# Designing a minibinder against a PliI/PliC-like lysozyme inhibitor

The target was a PliI/PliC-like inhibitor of I-type lysozyme, or possibly one domain of it. The binding site combined a largely hydrophobic N-terminal helix with a surface of strands and loops bearing many polar and charged groups.

Target sequence: MLKRLCLMLACLPLFSHAGETRFVQQLPLPDNHSIIQVAEGDNEPRSIGSYSIRLYGGSNPNFPFDDFLAGQIYPRDGSVERVLNTDADGDGIGEVVVVMRSAGSGGYLNVDLFSWQHQQLKRILRLTDLPPKADPLAEVKRMIRKR

The starting design was a three-helix minibinder of 94 residues: GLIDFIISLIEPIITLIILFFLVLKTKNPSDRKYYTQRIKATFKGTKKAIKQEIKYQEENTKSKEEFEKIKKILNNELDFLKKLKRIIMKKINQ

The effect of each mutation was inferred from a prediction of the complex, so structures and outcomes alike were computed rather than measured. Each mutant was made from the best design so far and compared with it.

## 1. Leucine in place of Glu53

Leucine in place of Glu53, in the binder's second helix, was predicted to impair binding severely. The glutamate had rested against target Ser105 and hydrogen-bonded to both its side chain and its backbone. Leucine's side chain cannot form such bonds, which may explain the loss, although the mutant could not be placed reliably on the target. Glu53 was retained.

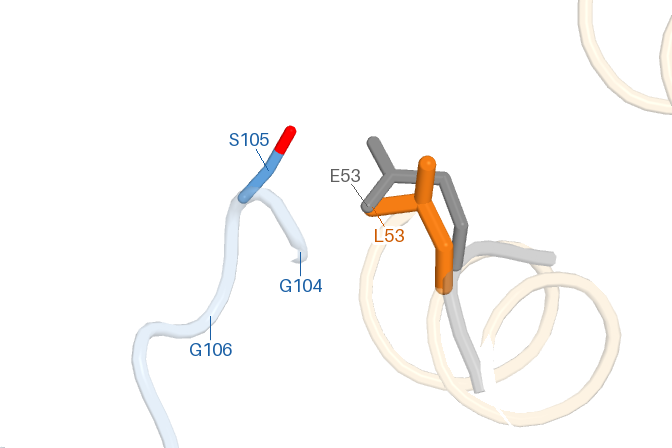
Leucine (orange) in place of Glu53 (gray) beside target Gly104, Ser105 and Gly106 (blue), with the mutant laid onto the earlier design's pose. The close-ups each come from a single predicted structure, whose polar contacts are dashed; a bond that most other predictions lack is treated as absent in the text.

## 2. Threonine in place of Glu53

One would expect the mutant with threonine in place of Glu53 to bind far more weakly than the starting design. Its position on the target was also uncertain. Threonine can form hydrogen bonds, but it is short and uncharged, so the target's Ser105 loop seemed to need the reach or charge of glutamate as well as its polarity. The mutation was discarded.

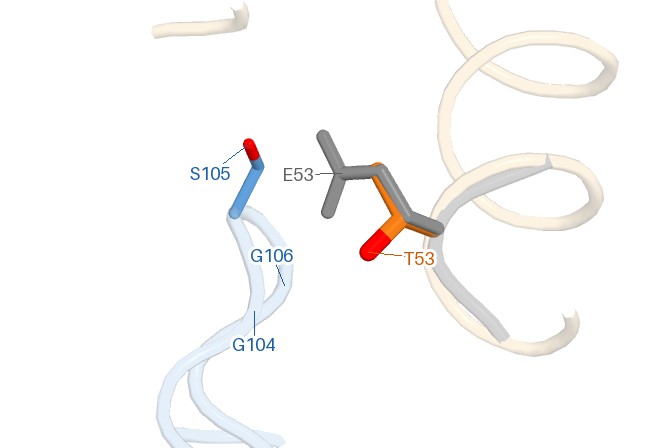
Threonine in place of Glu53, superimposed on the earlier pose near target Gly104, Ser105 and Gly106.

## 3. Aspartate in place of Glu77

With aspartate in place of Glu77, in the third helix, the binder's predicted affinity fell. Glutamate had formed a salt bridge with target Arg4, whereas aspartate, with the same charge on a shorter side chain, made no lasting contact. Binder Ile17 and Phe80 also lost their hold on target Leu5, and binder Ile14 on target Met8. New contacts with target Cys11 and Phe15 apparently did not compensate, and Glu77 stayed.

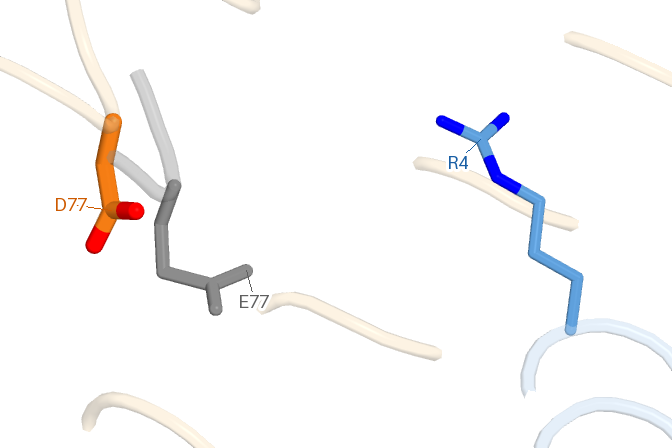
Aspartate in place of Glu77, shown with target Arg4.

## 4. Glutamate in place of Gln52

The mutant with glutamate in place of Gln52, in the second helix, was predicted to bind much more strongly. Glutamine had lain against target Tyr108 and hydrogen-bonded to target Asp129. Glutamate kept the tyrosine contact and bonded to target Ser102 instead. Elsewhere, binder Tyr34 met target Ile73, and the first helix gained contacts with target Cys11 and Phe15 while giving up some with the target's loops.

The new carboxylate lay near target Asp77 and Asp129, where repulsion would be expected. The Ser102 bond and the wider adjustment may have outweighed it, but the contacts did not fully explain so large a gain. This mutant became the best design so far.

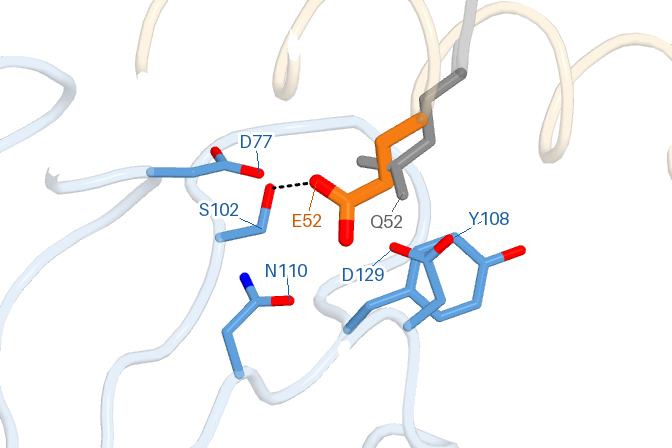
Glutamate in place of Gln52 among target Asp77, Ser102, Tyr108, Asn110 and Asp129.

## 5. Alanine in place of Gly45

Alanine in place of Gly45, in the second helix, improved predicted binding. Glycine had only grazed target Ile48, Pro75, Arg76 and Asp77. Alanine settled against Pro75 and Arg76, and binder Glu11 gained a hydrogen bond to target Ser47. The added methyl group plausibly filled a small gap, and alanine's greater preference for helices may also have helped. Ala45 was carried forward together with Glu52.

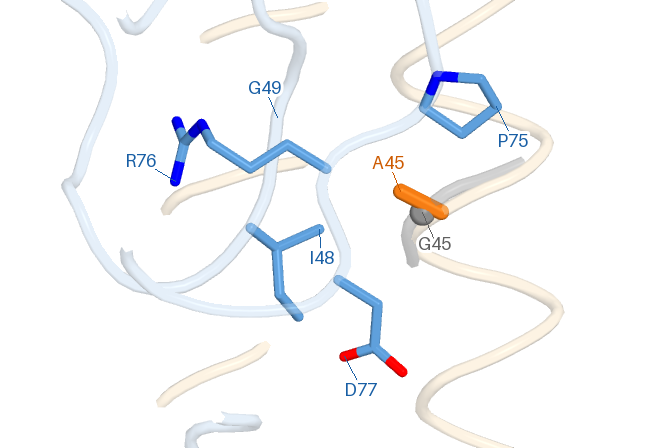
Alanine in place of Gly45, with target Ile48, Gly49, Pro75, Arg76 and Asp77.

## 6. Serine in place of Ala45

One would expect serine in place of Ala45 to give far weaker binding than the best design so far. Alanine had fitted against target Pro75 and Arg76, but no dependable arrangement emerged for the serine mutant, so its contacts could not be read. One possibility was that the snug site buried the hydroxyl without offering it a hydrogen-bond partner. Ala45 was kept.

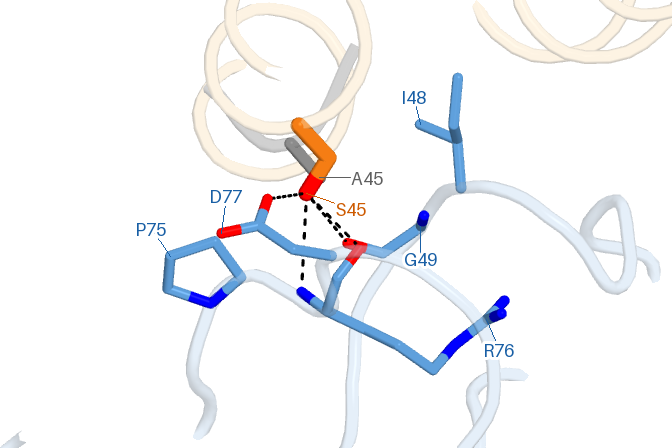
Serine in place of Ala45, shown with target Ile48, Pro75, Arg76 and their neighbors.

## 7. Lysine in place of Asp4

With lysine in place of Asp4, early in the first helix, the computed affinity held steady. Neither side chain engaged the target consistently, which probably explained why reversing the charge mattered so little. A contact between binder Ile14 and target Leu9 disappeared without evident cost. The mutation was not adopted.

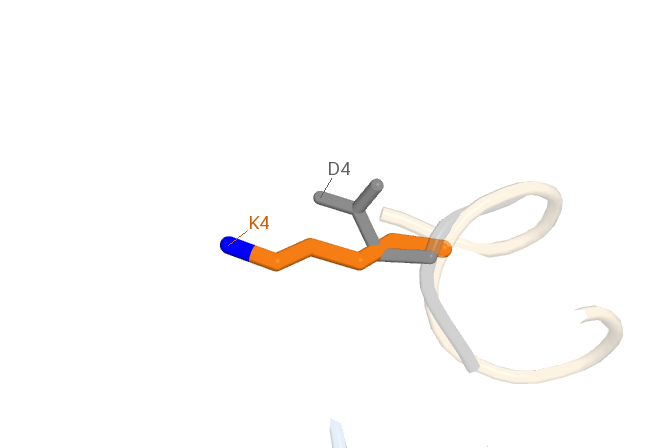
Lysine in place of Asp4, with no target residue near enough to be drawn.

## 8. Valine in place of Thr46

The mutant with valine in place of Thr46, in the second helix, was predicted to bind about as strongly as the best design so far. Exchanging a hydroxyl for a methyl group turned a glancing contact with target Ile48 into hydrophobic packing. However, binder Ala41 parted from target Ser50, and binder Glu11 from target Ser47. Gains and losses may have balanced, and Thr46 remained.

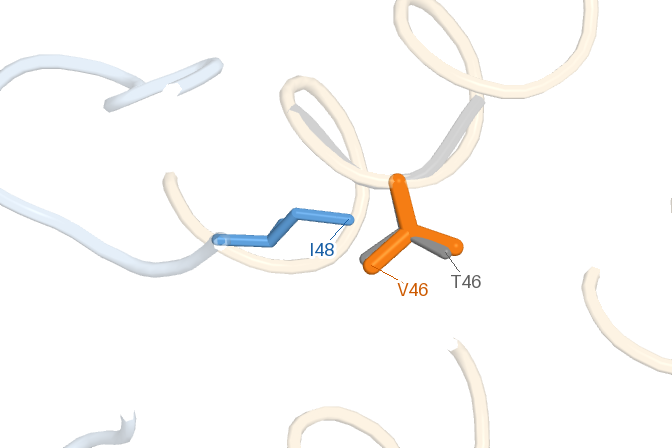
Valine in place of Thr46 beside target Ile48.

## 9. Methionine in place of Glu11

Methionine in place of Glu11, in the first helix, made little difference to predicted binding. Glutamate had hydrogen-bonded to target His17 and Ser47, whereas methionine lay against target Leu12 and Phe15; both touched target Pro45. Because this position faced both polar and hydrophobic groups, packing could apparently substitute for hydrogen bonding. Glu11 was retained.

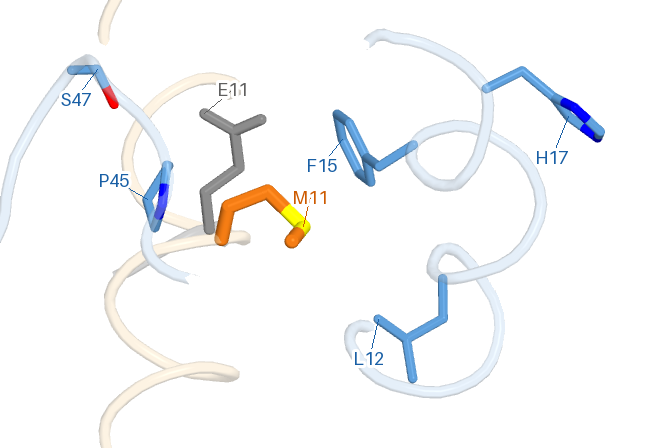
Methionine in place of Glu11 among target Leu12, Phe15, His17, Pro45 and Ser47.

## 10. Serine in place of Tyr56

One would expect the mutant with serine in place of Tyr56, in the second helix, to bind about as tightly as the best design so far. The aromatic ring had covered target Ser105, Gly106 and Tyr108. Serine instead hydrogen-bonded to Ser105 and the backbone of Gly106, while binder Glu59 gained a bond to target Tyr108. These bonds may have offset the lost packing, including that of binder Phe5 and Glu53 against the same target loop. Tyr56 stayed.

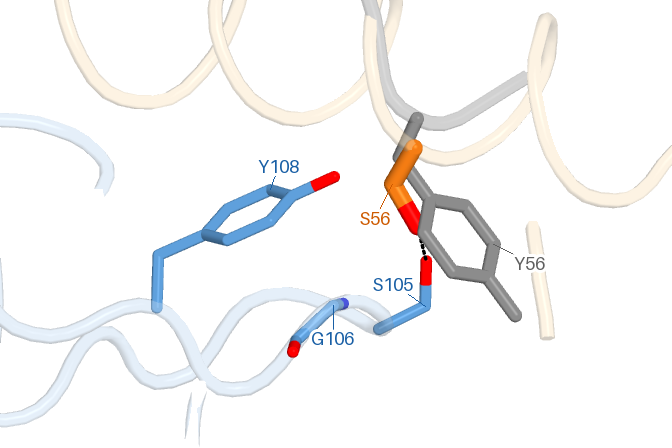
Serine in place of Tyr56, with target Ser105, Gly106 and Tyr108.

## 11. Isoleucine in place of Thr42

With isoleucine in place of Thr42, in the second helix, the modelled affinity was essentially unchanged. Both branched side chains rested on target Gly49, suggesting that the threonine hydroxyl was dispensable. The larger isoleucine found no new partner, and binder Arg38 lost contact with target Ser50. The mutation was set aside.

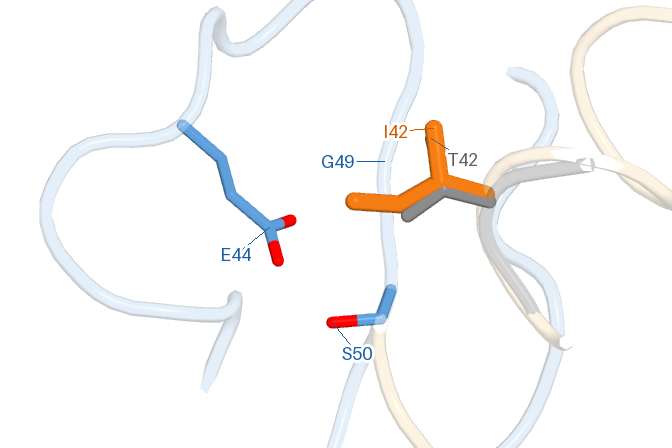
Isoleucine in place of Thr42 near target Glu44, Gly49 and Ser50.

## 12. Valine in place of Thr15

The mutant with valine in place of Thr15, in the first helix, was expected to bind about as strongly as the best design so far. The two side chains are similar in shape, and each leaned on target Glu44, so shape seemed to matter more here than polarity. Thr15 was kept.

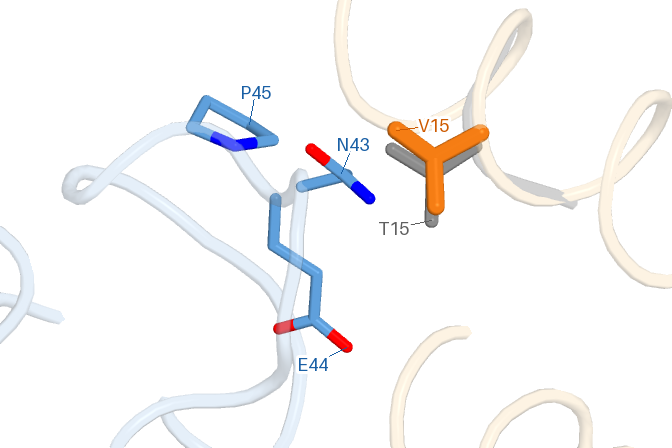
Valine in place of Thr15 beside target Asn43, Glu44 and Pro45.

## 13. Methionine in place of Tyr34

Methionine in place of Tyr34, in the second helix, left predicted binding much as it was. Tyrosine had packed against target Ile73, which methionine only brushed, and the salt bridge from binder Lys55 to target Asp129 was also lost. Neither interaction therefore appeared essential, but the mutation offered no advantage and was not carried forward.

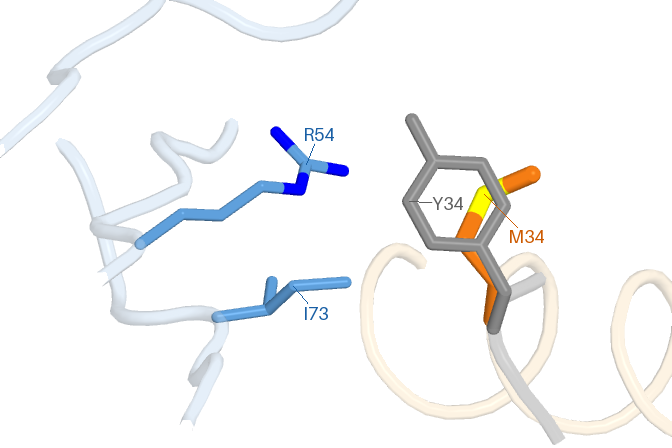
Methionine in place of Tyr34, with target Arg54 and Ile73.

## 14. Tyrosine in place of Arg38

One would expect tyrosine in place of Arg38, in the second helix, to weaken binding greatly. Arginine had formed a salt bridge with target Glu44, hydrogen-bonded to the backbone of target Asp42, and touched target Gly41 and Ser50. Tyrosine kept the Ser50 contact and reached target Ile73, but made neither polar interaction. In the first helix, binder Glu11 and Thr15 lost contacts too. A neutral ring apparently could not replace a long, positive side chain against this acidic loop, and Arg38 remained.

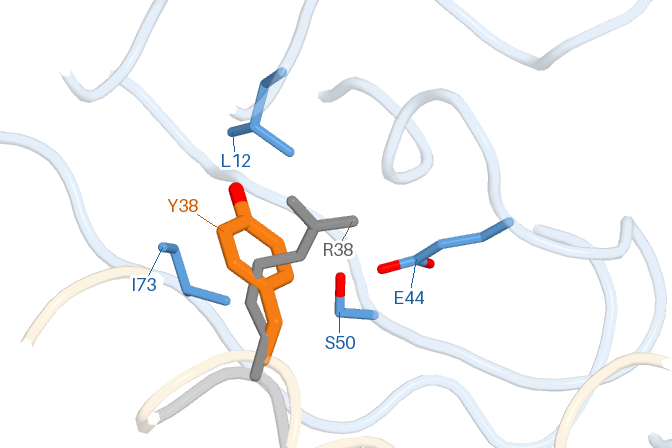
Tyrosine in place of Arg38 with target Leu12, Glu44, Ser50 and Ile73, the earlier binder laid onto the new pose.

## 15. Tyrosine in place of Glu53

With tyrosine in place of Glu53, the predicted affinity fell sharply. The glutamate's hydrogen bonds to target Ser105 vanished, and tyrosine found no stable partner. Binder Phe5 also left target Gly104, and binder Glu11 lost its bonds to target His17 and Ser47. Together with the leucine and threonine mutants, this suggested that neither bulk nor a hydroxyl could stand in for a well-placed carboxylate. Glu53 was again retained.

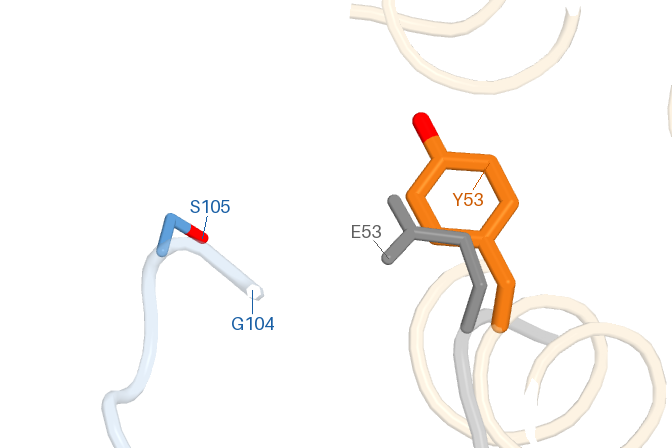
Tyrosine in place of Glu53 near target Gly104 and Ser105.

## 16. Methionine in place of Phe80

The mutant with methionine in place of Phe80, in the third helix, was computed to bind about as strongly as the best design so far. Phenylalanine had contacted target Met1, Arg4, Leu5 and Met8, whereas methionine held no persistent contact. Binder Ile7 and Ile10 also lost packing against that target helix. The contacts did not explain why these losses cost so little. Phe80 stayed.

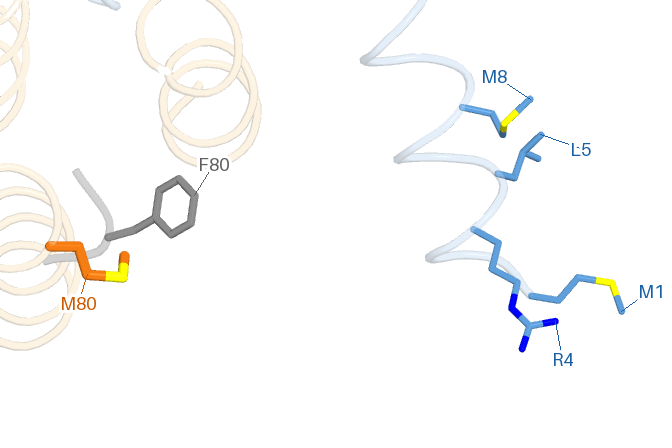
Methionine in place of Phe80, with target Met1, Arg4, Leu5 and Met8.

## 17. Serine in place of Ala49

Serine in place of Ala49, in the second helix, had no appreciable effect on predicted binding. Both small residues sat against target Ile48, although the mutant lost the contacts of binder Thr15 with target Glu44 and binder Lys55 with target Asp129. Unlike position 45, one helical turn away, this site seemed able to accommodate a hydroxyl. Ala49 was kept.

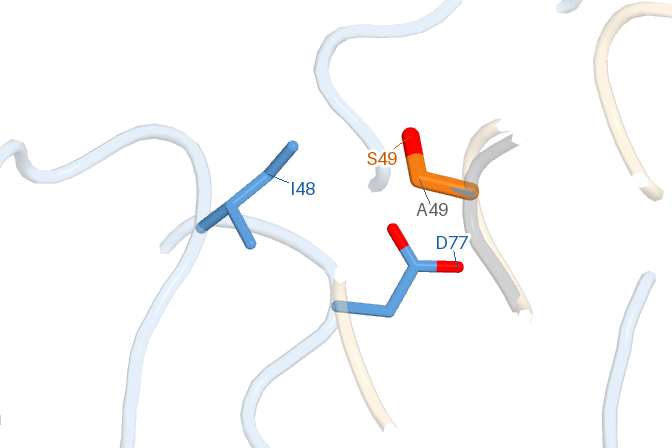
Serine in place of Ala49 near target Ile48 and Asp77.

## The final design and what the target wants

The best design overall carried glutamate in place of Gln52 and alanine in place of Gly45. It was predicted to bind far better than the starting design, with a confidently modelled interface.

Final sequence: GLIDFIISLIEPIITLIILFFLVLKTKNPSDRKYYTQRIKATFKATKKAIKEEIKYQEENTKSKEEFEKIKKILNNELDFLKKLKRIIMKKINQ

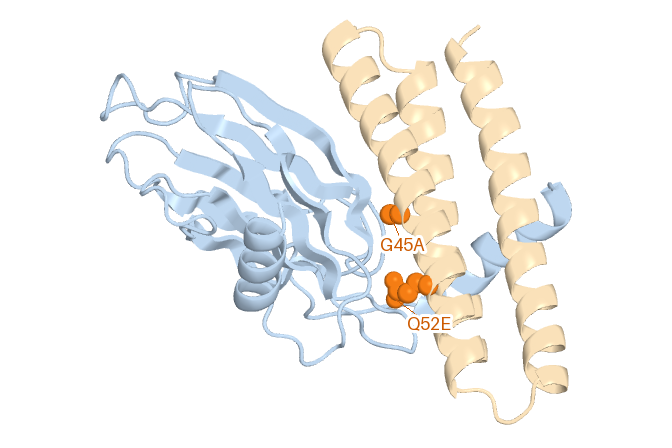
The final complex, with the target pale blue, the binder pale orange, and the side chains of binder Glu52 and Ala45 as orange spheres.

The predictions favored a binder anchored through its second helix. They called for arginine at 38 against the target's acidic loop around Glu44, alanine at 45 against target Pro75 and Arg76, glutamate at 52 by target Ser102 and Tyr108, and glutamate at 53 bonded to target Ser105. In the third helix, they preferred glutamate at 77, long enough to reach target Arg4.

Binder Lys48 paired with target Asp77 and Asp129, and isoleucines of the first helix lined the target's N-terminal helix, but these residues were not varied. Binder positions 4, 11, 15, 34, 42, 46, 49, 56 and 80 each tolerated the one alternative tried, without predicted gain. The changes that the predictions disfavored were shortening the acid at 77, returning to glycine or glutamine at 45 and 52 respectively, adding a hydroxyl at 45, and exchanging the charged side chains at 38 and 53 for the neutral ones tried.